Mutating a minibinder against a DnaB-like N-terminal domain

The target is a DNA helicase DnaB-like N-terminal domain-containing protein.

Target sequence: MNTPADPQLEYLRVPPHSIEAEQSVLGGLLLDNTAWDRIADVLVEEDFYRHDHRLIWHPIARLIGLARPADVITVYESLISAGKAEDSGGLAYLNPLAHNTPSAANIRRYAEIR

Starting binder sequence: MSEKEIRKERLFDEVVEVVEELERSKSPALRRIGRIYRKVMEEIRKKLSKTPIVSIAFLKLLLDEVLEEE

A model of the two together, with the target as the first chain:
């Protein structure tokens, strides 16, 4: 029986098959490149289920490895230069990634309000 | 067991350690977050083989950042 005991936990849940988690990892990296140091040794491109997410991961990893900022604009420009912008979803996909990522501040505020 | 499953198991354990540190925090809000995410980790353990490694990596990023605030 898998009835949720607390509906509020559903907001904080990590989905079992997680396109949302992939989006959140990529969005988190686009918002804060220092997050790379926490996951670079545990994730590889092949860990992403979606092909468009693998395409987005690549320029993020490359730019950070070159000590250059990886954000929505620089990643998009890299995808254009590689001829991959359309397959990655373009700016229309990249912008929501950065804006829809759950943040530590939101989680802390949620816990304070209850 | 594959290399990916080994990485996933190790990463899972790392997240549990962060949850335990949150539960020991001086901040009541952080302790509450720790209690919530302990329940999440207990559910993930029951179906770890079906849980993508990227989902666990997301939790690590999020909870590390929550803890770092302290």

All structures and effects on binding described here are computed, not measured.

The first design combines A29V and F58A, and the prediction is an improvement. In the binder's second helix, V29 keeps alanine's contact with target E112 and adds R108. In the third helix, F58 lay against target V14, S24 and P102, whereas A58 touches only A21. Binder L30 and E69 stop packing against R108. Losing the ring may let the helix sit more comfortably, though the credit cannot be divided. Both mutations are carried forward.

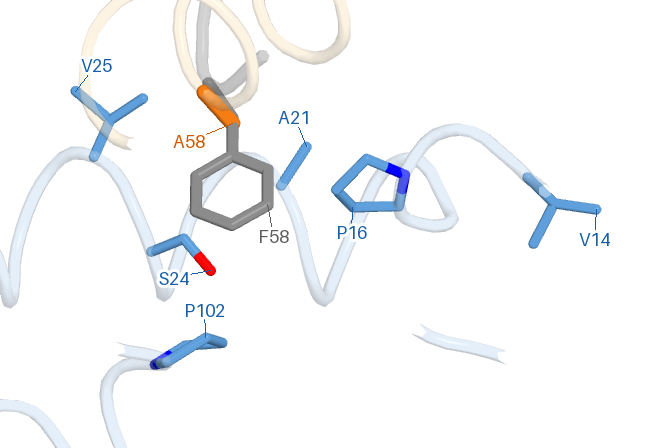
F58A beside target V14, A21, S24 and P102, with the old side chain gray, the new one orange and target residues blue. In every panel, a dashed line is a polar contact in that particular model; some don't hold up in repeat predictions, and the text doesn't count them.

With R7W and I53F, predicted affinity falls sharply. R7, in the first helix, formed a salt bridge with target D47 and a hydrogen bond to the V42 backbone, while I53, in the third, rested against target L43 and D47. The variant cannot be placed reliably, so its contacts are unknown. Tryptophan cannot replace the charge, and two rings may crowd this patch.

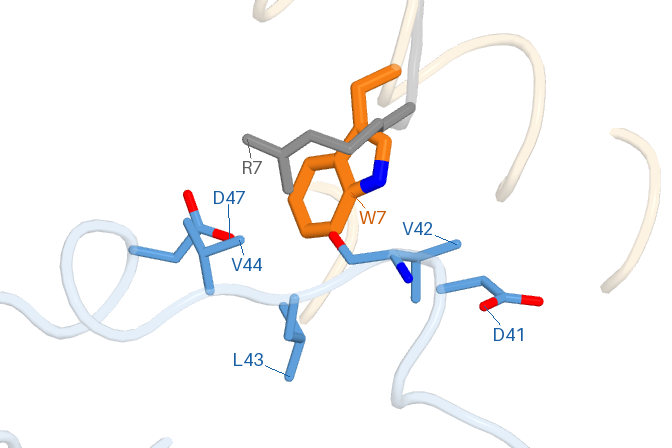
R7W, laid onto the earlier design's pose, near target D41, V42 and D47.

Between the best design so far and a variant with R7K, S55V and E69M, the variant is predicted to bind better. K7 trades arginine's contacts for a hydrogen bond to the backbone of target D41. V55 gives up serine's hydrogen bond to the target P16 backbone and meets A21 instead. E69 had a backbone hydrogen bond to target R108, whereas M69 lies along A104, A105 and R108. Binder I53 moves from L43 to V42, and V54 leaves V25 and D47. The new nonpolar contacts plausibly help, and all three mutations are kept.

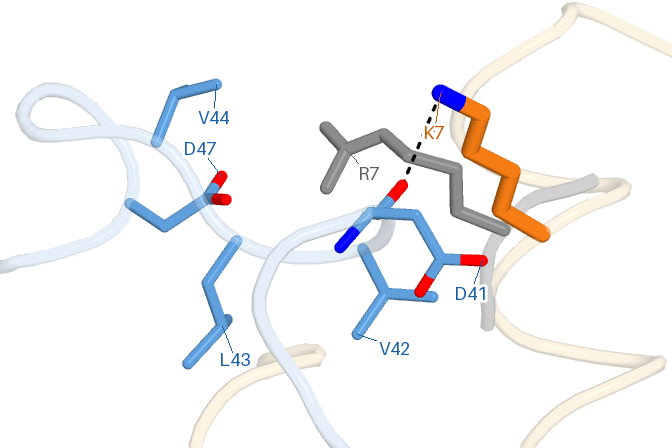
R7K beside target D41, V42 and D47.

For K4R, V40I and V55D together, the computed result is a setback. R4 preserves the salt bridge to target D47 and adds a hydrogen bond to the V42 backbone. V40 only grazed target L9 and V14, while I40 reaches P15. D55 still meets target A21, adds H17 and hydrogen-bonds to the S18 backbone. These added contacts do not explain the loss, though partly burying a carboxylate where valine sat could be costly.

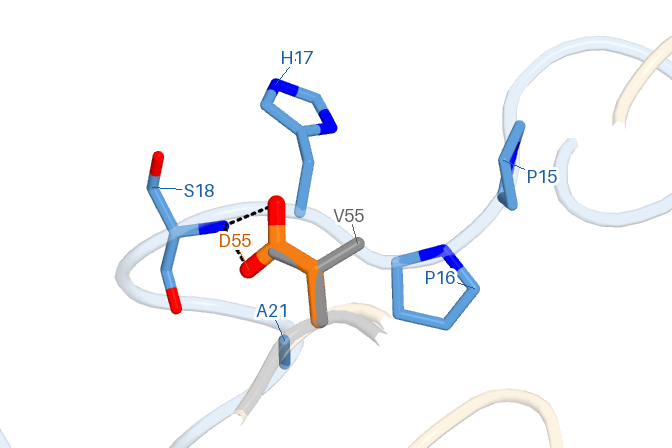
V55D among target H17, S18 and A21.

When K39R and A58V are made, modelled affinity drops steeply. Neither lysine nor arginine at binder position 39 has a lasting contact with the target. V58 touches target S24 as well as A21, while binder L61 loses V25 and V54 regains D47. I suspect position 58, where a branched side chain could wedge the third helix away from the target.

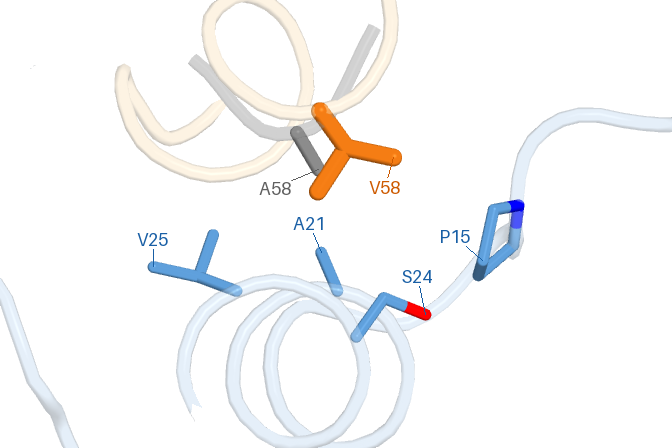
A58V facing target A21, S24 and V25.

Set against a design with V55I, A58I and E68W, the best design so far is predicted to bind far better. I55 adds target S18 to its A21 contact, and I58 leaves A21 for S24 and V25. W68 forfeits glutamate's salt bridge with target R38 and finds no stable partner. Binder K7 and R32 also lose their hydrogen bonds to the target backbone, despite some new packing elsewhere. Crowding at 58 and the missing charge pair could both contribute.

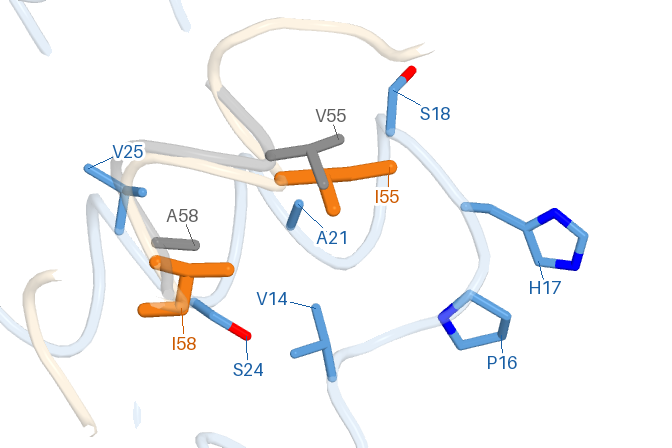
V55I and A58I near target S18, A21, S24 and V25.

The predicted verdict on A57I with D64E is a step back. A57 touched target L43, and isoleucine extends to I39 and V42 too. Its neighbours seem to pay for this, as binder I53 loses V42 and L61 loses V25 and A35. E64 retains the salt bridge to target R38 but not aspartate's packing against it. The larger residue at 57 may simply displace packing that was already working.

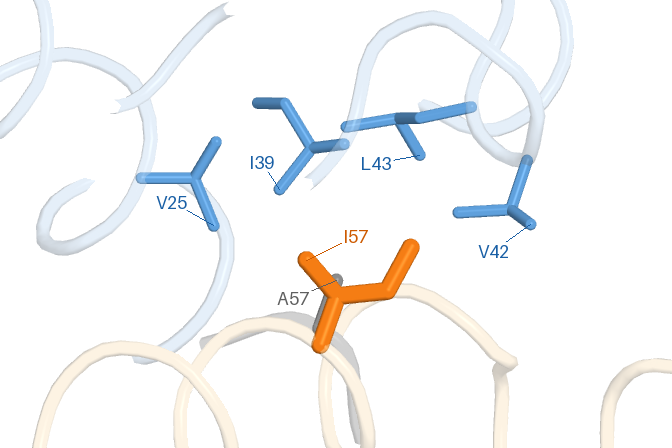
A57I against target I39, V42 and L43.

With L11T and E65L, the binder's predicted affinity is much lower. T11 still touches target V42, as leucine did, while position 65 moves from target A104 to I107. The whole binder shifts: K7 loses its hydrogen bond to D41, and V29 comes away from R108 and E112. New contacts, including a hydrogen bond from binder K60 to the R38 backbone, apparently do not compensate. Either mutation could cause the movement.

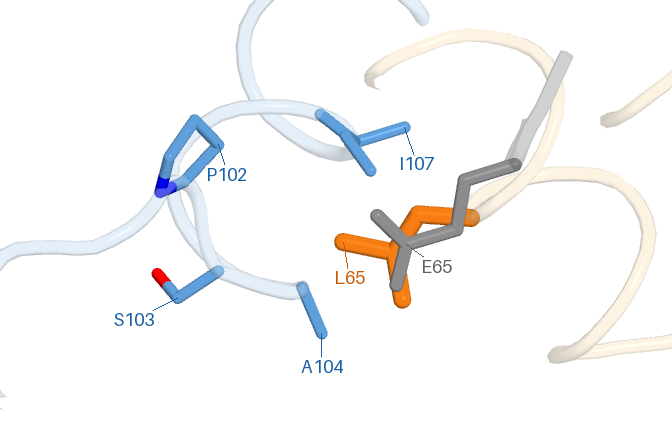
E65L near target A104 and I107.

Comparing K7G, I53S and L61W with the best design so far, the prediction strongly favors the existing design. No dependable binding arrangement emerges for the variant. Glycine removes the side chain that bonded to target D41, and serine shrinks the one that covered V42 and D47. L61 was nestled among target V25, A35, R38 and I39, a hydrophobic site that may be too tight for tryptophan.

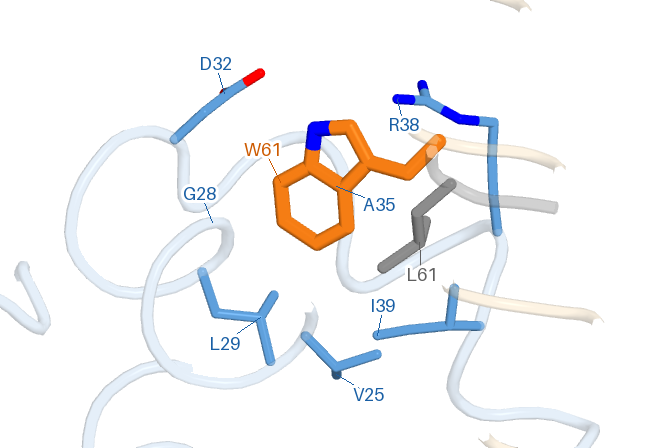
L61W with target V25, A35, R38 and I39.

For V55W and A58F, the computed outcome is a large setback. Where valine touched only target A21, W55 also spreads over Y11, L12, V14 and S18. F58 leaves A21 and returns to S24 and P102. More contact evidently need not mean a better fit. Every design that enlarges A58 has fared much worse, which suggests a preference for a small residue, although each carried other mutations.

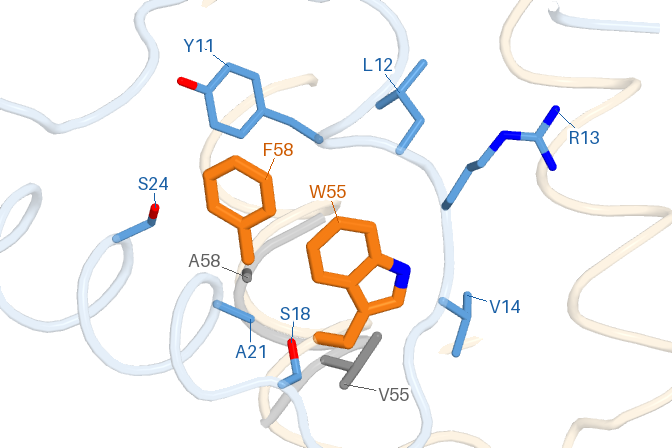
V55W and A58F near target Y11, L12, V14, S18, A21 and S24.

When V66L and M69V are introduced at the end of the third helix, predicted affinity slips. L66 touches target A104 just as valine did. V69 keeps R108 but no longer reaches A104 or A105, and binder R32 loses its hydrogen bond to the target A111 backbone. Valine is probably too short to cover the surface that methionine does.

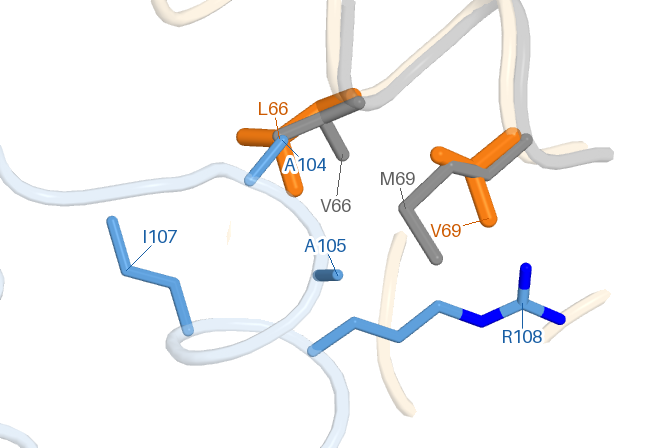
M69V and V66L beside target A104, A105 and R108.

Of the best design so far and a variant with K4N and M69I, the former is expected to bind much more strongly. Neutral, shorter N4 gives up lysine's salt bridge to target D47 and makes no persistent contact. I69 holds target A104 and R108 but misses A105, while binder K60 gains R38. The lost charge pair and the less flexible side chain at 69 are both plausible costs.

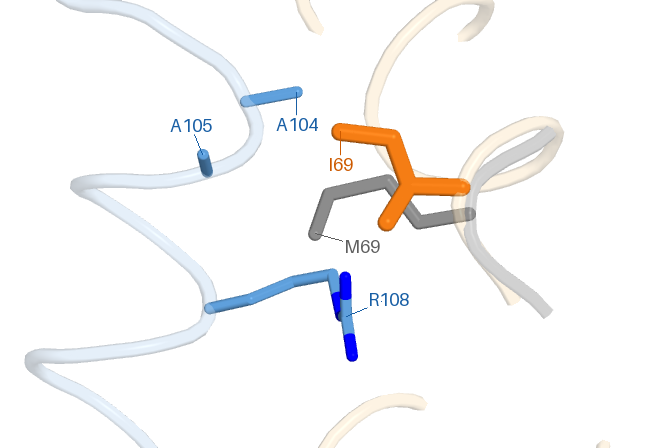
M69I alongside target A104, A105 and R108.

Taken together, A57G, L59F and M69F amount to a large predicted loss. G57 gives up target L43 and merely brushes V25 and I39; glycine also tends to destabilize a helix. F59 reaches target V14, where leucine had no regular partner. F69 meets target A104 and R108 without A105. Binder I53 picks up L43, but K7 loses its bond to D41. A weakened third helix may outweigh the new aromatic contact.

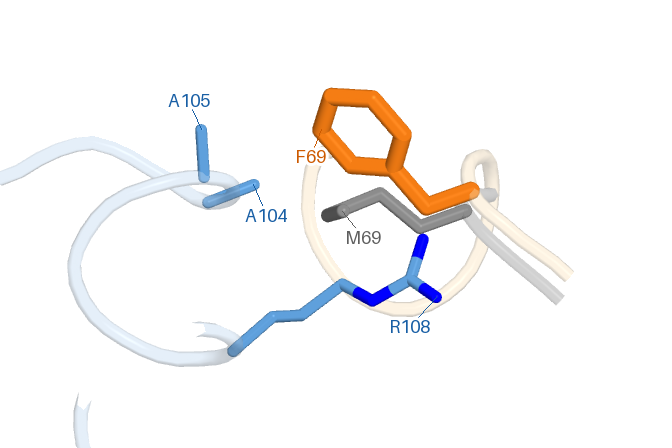
M69F next to target A104, A105 and R108.

With K4F and L11E in the first helix, modelled affinity declines. F4 only skims target D47, with which lysine formed a salt bridge. E11 stays against target V42, but puts a charge on a nonpolar side chain that leucine matched well. Both changes look chemically unfavorable, and a new hydrogen bond from binder K7 to the V42 backbone, with some extra packing, seems not to make up for them.

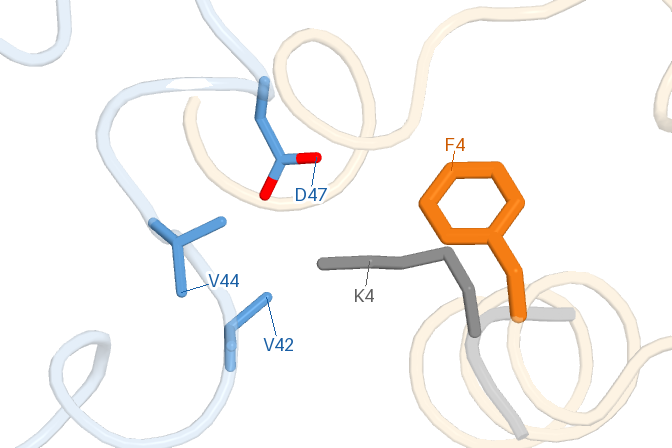
K4F near target V42, V44 and D47.

Between a design carrying K4L and L62K and the best design so far, the latter is by far the better predicted binder. L4 loses the salt bridge to target D47 and gains nothing lasting. L62 sat against target S103 and I107; K62 keeps I107 and hydrogen-bonds to the P102 backbone, which may poorly repay bringing a charge into this site. Binder K7 also loses its bond to D41, and I53 its contact with V42.

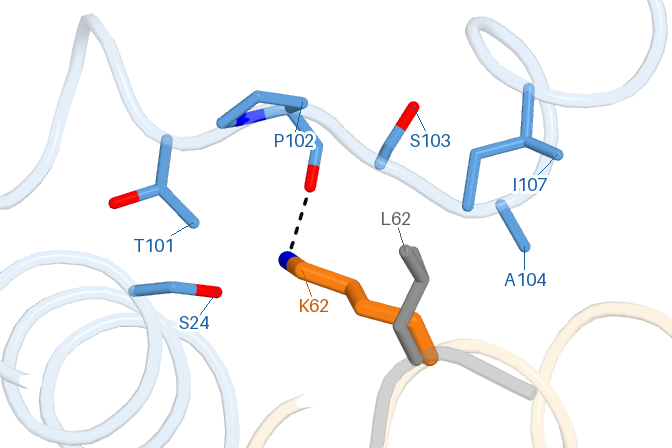
L62K among target P102, S103 and I107.

For L22I with S27D, the prediction is a gain. Binder position 22 has no sustained contact with the target as either residue. In the loop after the first helix, S27 hardly reached target R108, whereas D27 forms a salt bridge with it. Binder V29 adds target A111, and E65 gains a hydrogen bond to the A104 backbone. The new charge pair is the likelier cause, though it is not tested alone. Both mutations are carried forward.

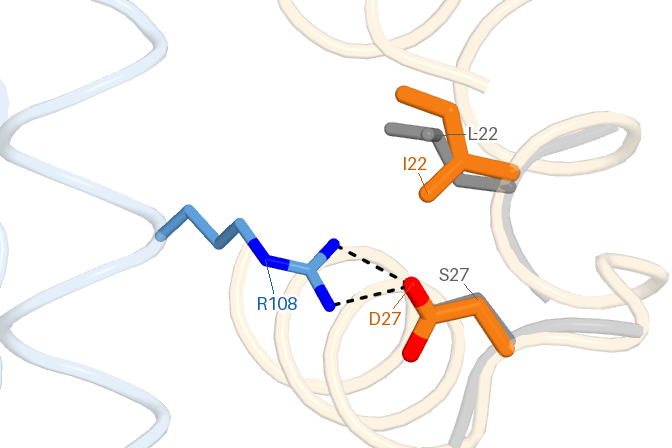
S27D and L22I, shown with target R108.

When D64E and E65D are made together, predicted affinity climbs. E64 both lies against target R38 and forms a salt bridge with it, as aspartate did. D65 gives up glutamate's packing and hydrogen bond at target A104 and also pairs with R38. The added charge pairing probably helps. D64E appeared earlier in a losing design with A57I, so its effect may depend on its neighbours, or it may contribute little. Both mutations are kept.

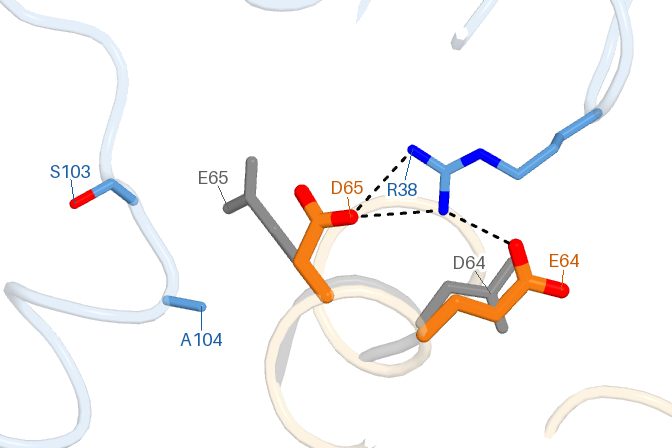
E65D and D64E with target R38, S103 and A104.

This is the best design overall. It carries R7K, L22I, S27D, A29V, S55V, F58A, D64E, E65D and E69M, has a confidently modelled interface, and is predicted to bind far better than the starting binder.

Final binder sequence: MSEKEIKKERLFDEVVEVVEEIERSKDPVLRRIGRIYRKVMEEIRKKLSKTPIVVIAALKLLLEDVLEME

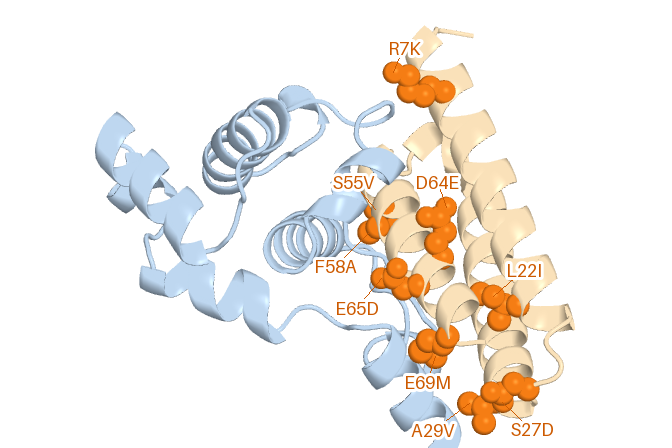
The final complex, with the target pale blue, the binder pale orange and side chains that differ from the start as orange spheres.

The predictions favor a binder whose third helix lies closely against the target, with nonpolar side chains of modest size. That means I53 at target V42 and D47, V54 and V55 at A21, and alanines at 57 and 58 facing L43 and A21. L61 fits against target A35, R38 and I39, and L62 against S103 and I107. V66 and a flexible M69 cover target A104, with methionine also reaching R108. From the other helices, V29 and I33 meet the surface around target R108 and A111, and L11 covers V42.

Around this core, the predictions favor complementary charges: K4 for target D47, D27 for R108, and E64 and D65 for R38, with K7 bonding to the D41 backbone. They disfavor enlarging position 58, glycine or isoleucine at 57, aromatic rings at 7, 53, 55 or 61, charges at 11, 55 or 62, removing the charge at 4, and branched or aromatic replacements for M69. Since mutations always came in groups, these preferences are inferences, best supported at positions 4, 58 and 69, where several replacements point the same way.